Researcher: An isoleucine on one of the target's strands lies against the starting binder's second helix. The target is an ABM domain-containing protein from an unclassified Streptomyces, and the binder is a 75-residue minibinder.

Target sequence: MPFHVRLRFGPPPSPAITGTWDSEATAERKFRGFIGRYGSRADVRIELLEETADGQLIVVRRWTKDHGEETRPRS

Starting binder: GIKEFEEEVEKMAKELAEKAKRSKNPVRLSVTIGGKDREMIFPNKKEANKFLKKLFKVYGIPEADLDFEPNPRAQ

Here is the predicted structure of the unmutated complex.
Amino acid sequence: MPFHVRLRFGPPPSPAITGTWDSEATAERKFRGFIGRYGSRADVRIELLEETADGQLIVVRRWTKDHGEETRPRS
Amino acid sequence: GIKEFEEEVEKMAKELAEKAKRSKNPVRLSVTIGGKDREMIFPNKKEANKFLKKLFKVYGIPEADLDFEPNPRAQ
């Protein structure tokens, strides 16, 4: 099952970059790496996403400067 | 600036994809630009990072070294 990390700077019309990995461990490492590089920015949103069997994307973790790391946040 | 870049991205994407057909290790990224989601294919990591640097510059995002290796199976 693929895992995704989405990196966005600013509100939703702003650009986002999404990487996809088969390994959960690799995706989590990238997620934490992005937090280390960009996590202090006020405009950053970094999300770790899991793709379910029916193709839906679920946010497993999210980082924002104001809230820090959140597990399974509400949308 | 931003409008010009968004219009140019379609041309850039086509040119890069054509070069990537002849490349040994093409790189895929999912990007959201101007509210549009697209998959972009690059001939190598160097070209992908060059594009990301340009994207960050256009949108005023501080440059950072992205160690971003997209999965070839990206959706």
């Amino acid at each position: 099952m693929p895992f995704h990390v989405r990196l966005r700077f600013g509100p939703p019309p702003s650009p986002a970059i999404t990487g996809t990995w088969d390994s959960e461990a690799t995706a989590e490492r990238k997620f934490r790496g992005f937090i280390g590089r960009y996590g202090s920015r006020a405009d950053v949103r970094i999300e770790l996403l899991e793709e379910t069997a029916d193709g839906q994307l679920i946010v497993v973790r999210r980082w924002t400067k104001d809230h820090g790391e959140e597990t399974r946040p509400r949308s | 600036g931003i409008k010009e870049f968004e219009e140019e991205v379609e041309k850039m994407a086509k040119e890069l994809a054509e070069k990537a057909k002849r490349s040994k290790n093409p790189v895929r990224l999912s990007v959201t630009i101007g509210g549009k989601d697209r998959e972009m294919i690059f001939p190598n990591k160097k070209e992908a990072n060059k594009f990301l640097k340009k994207l960050f510059k256009v949108y005023g995002i501080p440059e950072a070294d992205l160690d971003f290796e997209p999965n070839p199976r990206a959706q």

Modeller: That is target Ile17. Every structure and binding effect here is computed, not measured. Each trial edits the best design so far and is compared with it.

Researcher: What do Leu55Glu, Leu66Val and Phe68Glu do?

Modeller: They are predicted to weaken binding, and no reliable pose emerges. Leu55 originally rests on target Pro15 and Ile17, Leu66 on target Tyr38, and Phe68 on target Ile17, Gly19, Trp21 and Phe34. Charges probably suit these nonpolar surfaces poorly.

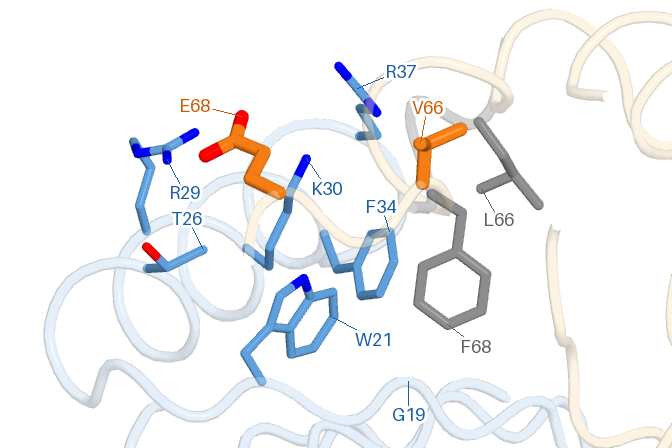
Phe68Glu and Leu66Val, overlaid on the earlier pose near target Trp21 and Phe34, with old side chains gray, new ones orange and target residues blue. These views use one predicted model apiece and draw its polar contacts as dashes; the discussion ignores those that don't recur across predictions.

Researcher: And Ile2Glu, Leu52Val and Leu55Phe?

Modeller: The modelled interface improves, so all three carry forward. In the second helix, Val52 still meets target Ile17, while Phe55 adds target Ala16 to Pro15 and Ile17. Binder Phe56 gains target Leu7, and position 2 makes no lasting contact. Closer packing may explain the shared gain.

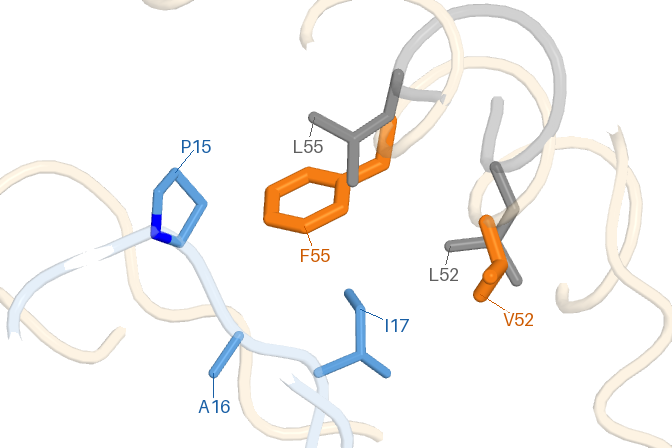
Leu55Phe and Leu52Val beside target Pro15, Ala16 and Ile17.

Researcher: What about Thr32Asn, Val52Leu and Glu69Phe?

Modeller: They come out behind in the prediction. Positions 32 and 52 keep their partners, but Phe69 cannot form the glutamate's salt bridges to target Arg29 and Lys30. Binder Phe55 and Phe56 also lose some packing. Either loss could contribute.

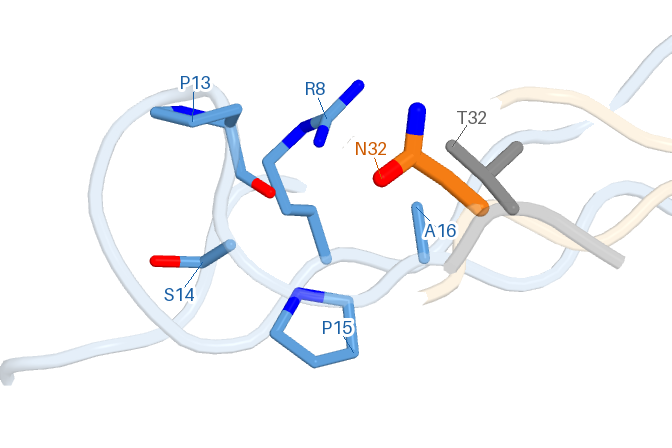
Thr32Asn near target Pro13 and Ala16.

Researcher: Phe68Trp alone?

Modeller: Predicted binding is about the same, so Phe68 stays. Both rings cover target Ile17, Gly19, Trp21 and Phe34, suggesting that this loop position has room for a larger aromatic but gains nothing from it.

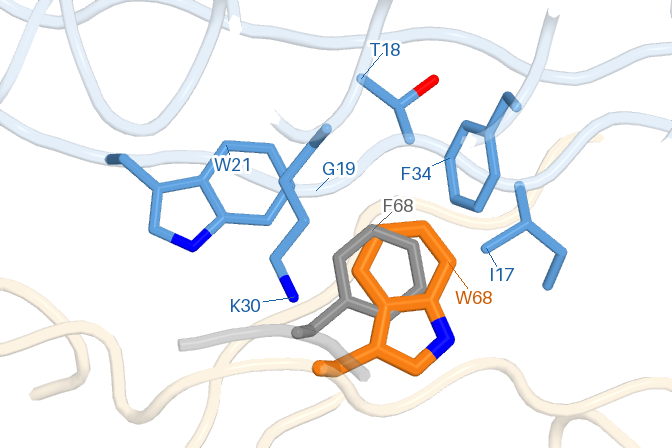
Phe68Trp beside target Ile17, Trp21 and Phe34.

Researcher: How does Phe51Ile fare?

Modeller: The calculation shows no clear preference, and Phe51 remains. Its ring, in the second helix, only grazes target Ile17, and isoleucine makes no lasting contact. Binder Phe56 and Phe68 lose some packing, while binder Arg28 gains target Thr20.

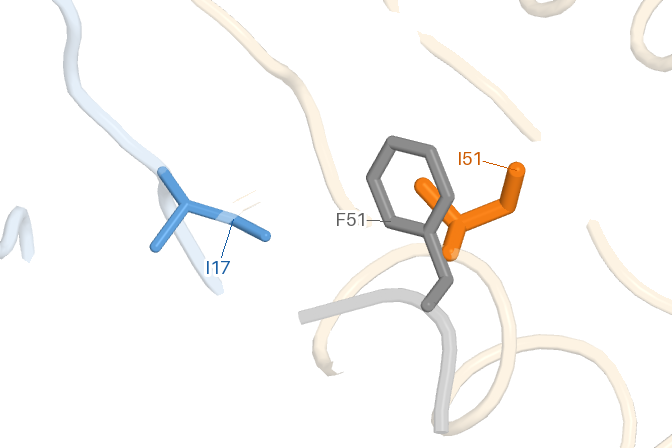
Phe51Ile near target Ile17.

Researcher: Thr32Ser, Ile61Leu, Glu63Val and Leu66Val together?

Modeller: They come out level in the prediction and are not kept. Ser32 preserves the backbone hydrogen bond to target Ala16. In the loop, Leu61 still meets target Phe9, and position 63 still skims target Tyr38. The shorter Val66 keeps target Phe34 but loses Leu7 and Tyr38, at no evident net cost.

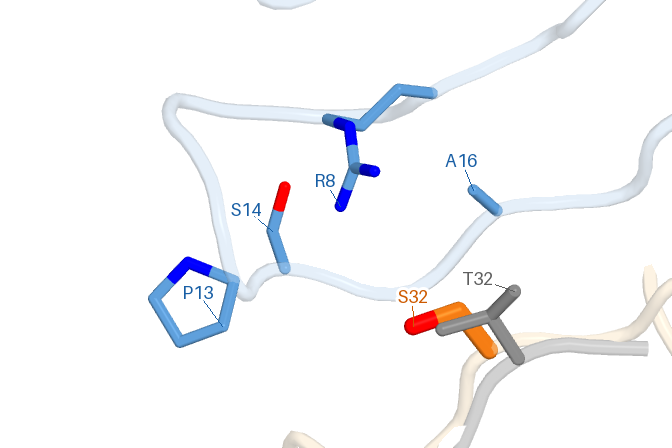
Thr32Ser near target Pro13 and Ala16.

Researcher: What happens with Phe51Asp?

Modeller: It is disfavored by the calculation, which finds no dependable pose. Losing a glancing contact with target Ile17 hardly explains that, since isoleucine is tolerated here. Aspartate may disturb the binder's own helix or hydrophobic core.

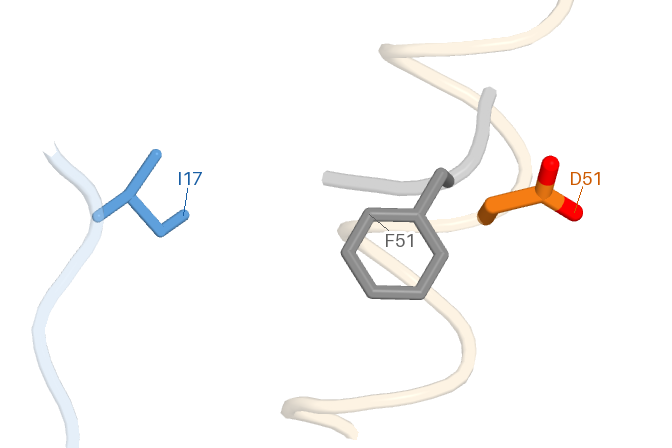
Phe51Asp near target Ile17.

Researcher: And Leu29Ile, Phe55Leu, Tyr59Leu and Pro72Phe?

Modeller: The modelled interface deteriorates, and the binder shifts. Position 29 loosens from target Ile17, Leu55 loses target Pro15 and Ala16, and position 72 gives up its light touch on target Asp22. Leu59 still meets target Pro15, but binder Phe68 loses much of its packing. No single edit can be blamed.

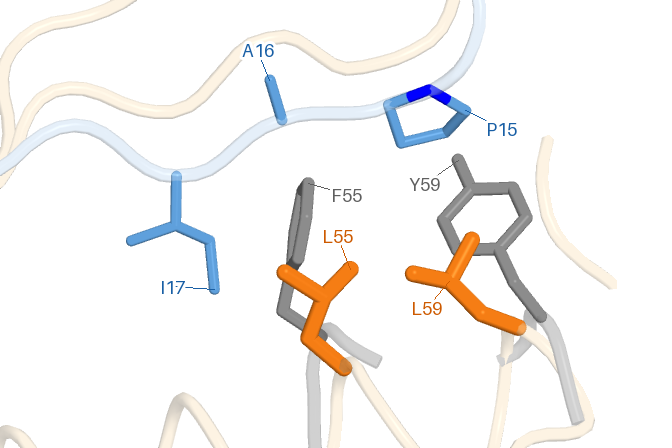
Phe55Leu and Tyr59Leu beside target Pro15, Ala16 and Ile17.

Researcher: What of Ser30Phe, Thr32Asn and Phe55Leu?

Modeller: Predicted binding hardly changes, so none carries forward. Binder positions 30 and 32 still pair with target Thr18 and Ala16 through backbone hydrogen bonds, which different side chains can share. Leu55 loses target Ala16 but keeps Pro15 and Ile17, so the ring seems dispensable here.

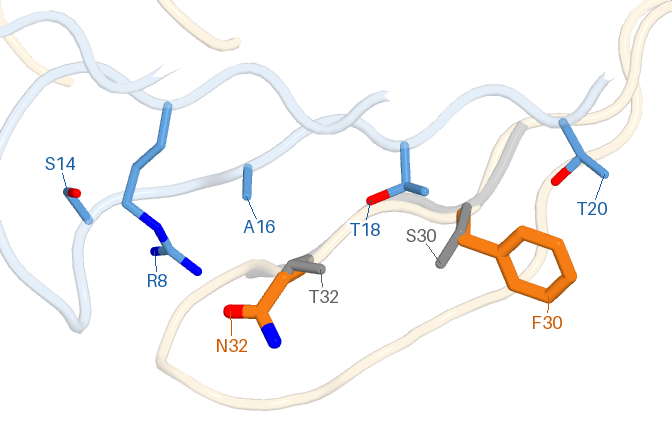
Thr32Asn and Ser30Phe along target Ala16 and Thr18.

Researcher: Val31Phe, Phe55Leu, Tyr59Leu and Ala64Gly?

Modeller: This set is predicted to weaken binding and leaves the pose uncertain. Beforehand, Val31 rests on target Ile17, Phe55 and Tyr59 on target Pro15, and Ala64 on target Tyr38. A ring at 31 might crowd the interface while the other edits thin it.

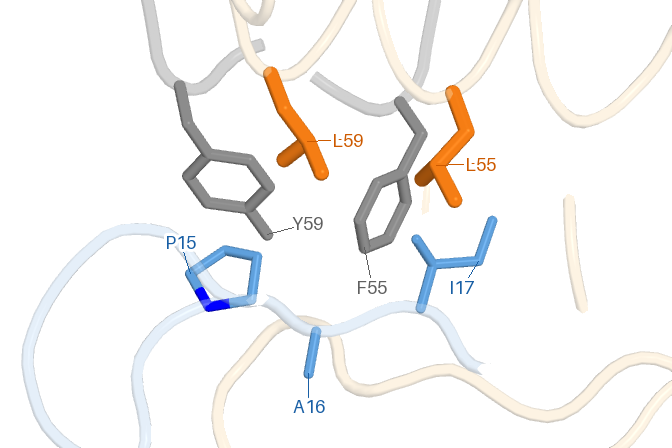
Phe55Leu and Tyr59Leu near target Pro15 and Ile17.

Researcher: How about Val52Ile, Leu66Lys, Asp67Leu and Phe68Asn?

Modeller: The calculation disfavors them. The pose moves, and although Ile52 keeps target Ile17, positions 66 to 68 all disengage, losing their packing and a backbone hydrogen bond to target Lys30. Lysine and asparagine are probably too polar for the patch around target Phe34.

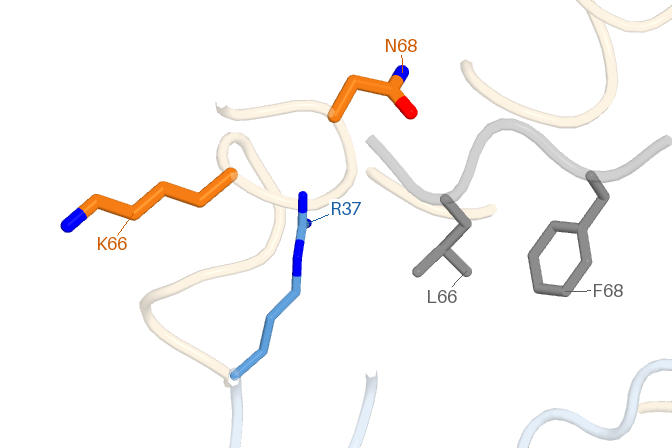
Phe68Asn and Leu66Lys near target Arg37, with the old binder overlaid on the new pose.

Researcher: And Phe55Thr, Ile61Pro and Asn71Leu?

Modeller: The variant comes out behind in the prediction, in an altered pose. Thr55 only brushes target Pro15, Pro61 hardly reaches target Phe9, and position 71 loses its faint contact with target Thr20. Threonine and proline may be too short to replace the old packing.

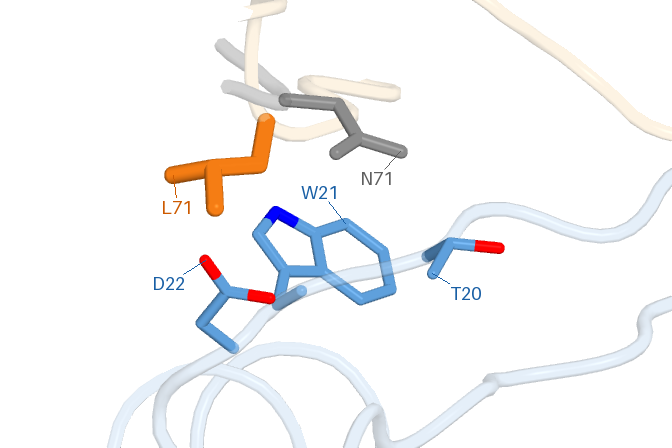
Asn71Leu near target Thr20, Trp21 and Asp22.

Researcher: What does Ser30Pro do?

Modeller: It is predicted to strengthen binding and joins the best design so far. Pro30 keeps the backbone hydrogen bond to target Thr18 and also packs against it. Binder Thr32, Phe55 and Ile61 gain target Pro15, Phe9 and Tyr38 respectively, while Phe68 loses target Trp21. Proline has no backbone NH, but its carbonyl can accept the bond, and its ring may steady the strand.

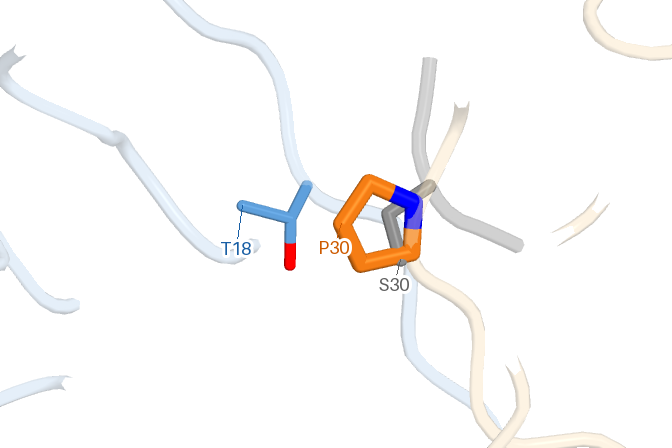
Ser30Pro beside target Thr18.

Researcher: Leu29Lys, Phe56Arg, Glu63Asp and Phe68Trp?

Modeller: The modelled interface deteriorates sharply, and the binder moves. Lys29 trades packing on target Ile17 for a hydrogen bond to the target Thr18 backbone. Arg56 abandons target Leu7, Phe9 and Ile17, Asp63 leaves target Tyr38, and Trp68 exchanges target Ile17 for Trp21. Tryptophan is tolerated in an earlier trial, so the charges replacing hydrophobic side chains are likelier causes.

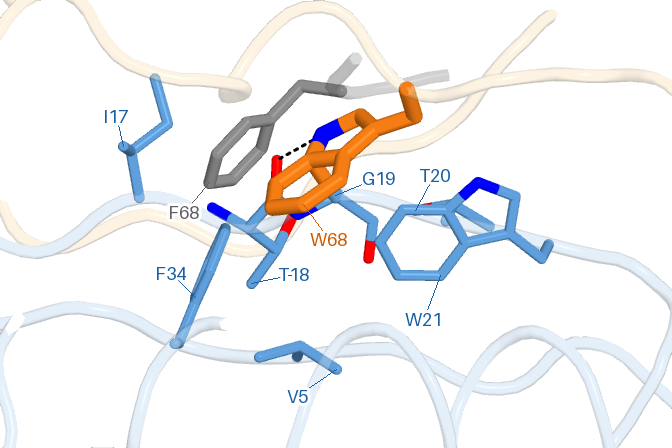
Phe68Trp near target Gly19, Trp21 and Phe34.

Researcher: What about Glu10Pro?

Modeller: The prediction is essentially unchanged, so Glu10 stays. Neither residue makes lasting target contact from the first helix, although proline can kink a helix.

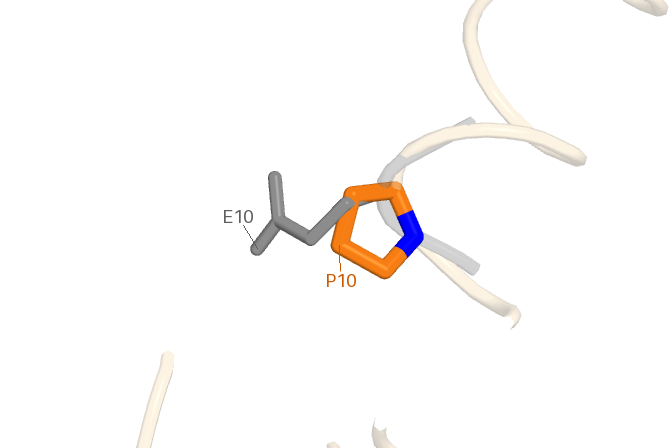
Glu10Pro, with no target residue close enough to draw.

Researcher: And Glu10Pro with Leu29Ile, Asn44Ser and Val58Ala?

Modeller: Together they are favored by the calculation, and all four carry forward. Ile29 rests on target Ile17 as leucine does, the other three lack steady target contacts, and binder Phe55 and Phe56 lose target Phe9. The contacts do not explain the gain.

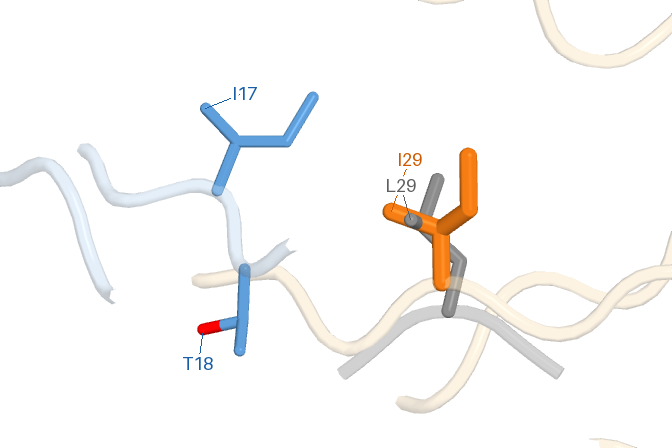
Leu29Ile beside target Ile17 and Thr18.

Researcher: How does Tyr59Ile compare?

Modeller: It is neutral in the prediction, so Tyr59 remains. Isoleucine keeps target Pro15 and adds target Phe9, which binder Phe56 also regains. More contacts need not mean stronger predicted binding.

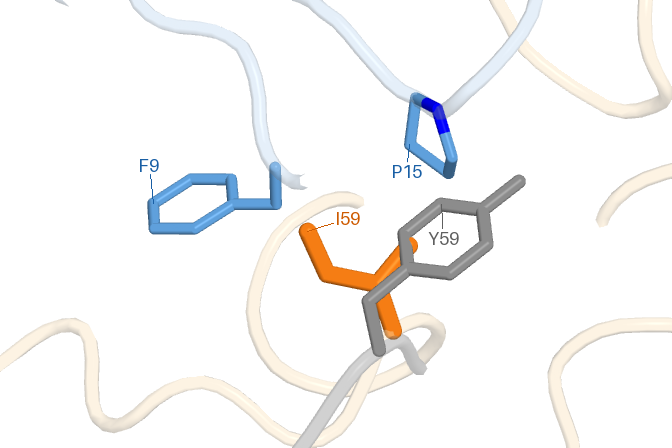
Tyr59Ile beside target Phe9 and Pro15.

Researcher: And Phe68Ile?

Modeller: Modelled binding stays much the same, and Phe68 is retained. Isoleucine keeps target Gly19 but loses Ile17 and Thr18. With tryptophan also tolerated, nonpolar character may matter more here than a ring.

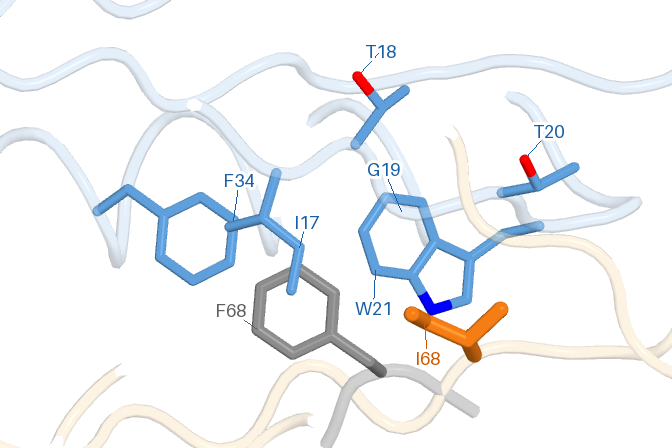
Phe68Ile near target Ile17, Thr18 and Gly19.

Researcher: Which design is best overall?

Modeller: The one carrying Ile2Glu, Glu10Pro, Leu29Ile, Ser30Pro, Asn44Ser, Leu52Val, Leu55Phe and Val58Ala. It comes out far ahead of the start in the prediction, with a confidently modelled interface.

Final binder: GEKEFEEEVPKMAKELAEKAKRSKNPVRIPVTIGGKDREMIFPSKKEANKFVKKFFKAYGIPEADLDFEPNPRAQ

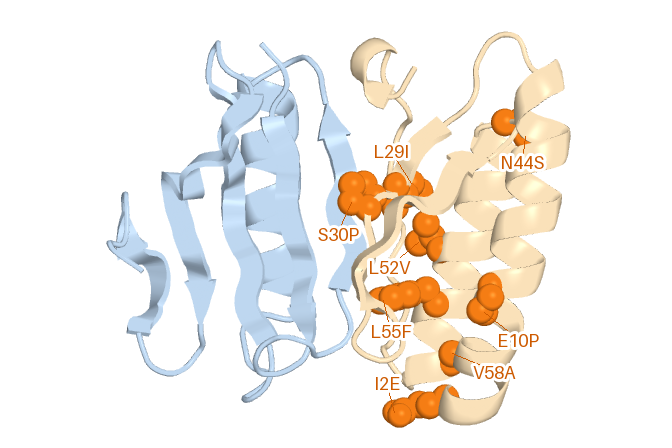
The final complex, with the target pale blue, the binder pale orange and side chains that differ from the start as orange spheres.

Researcher: What does this target want from a binder?

Modeller: The predictions favor a strand whose backbone pairs with target Ala16 and Thr18 through binder positions 32 and 30. Proline is favored at 30, while 32 appears tolerant. They also favor hydrophobic side chains at binder positions 29, 31, 52, 55 and 56 around target Ile17, with 55 and 59 covering target Pro15. In the loop, nonpolar residues suit 61 against target Phe9 and Tyr38, 66 against target Phe34, and 68 over target Gly19.

Variants that put charged or small polar residues at these packing positions are disfavored by the calculation, though that evidence comes from combined edits. Aspartate at binder position 51 is disfavored on its own, even though that position scarcely reaches the target.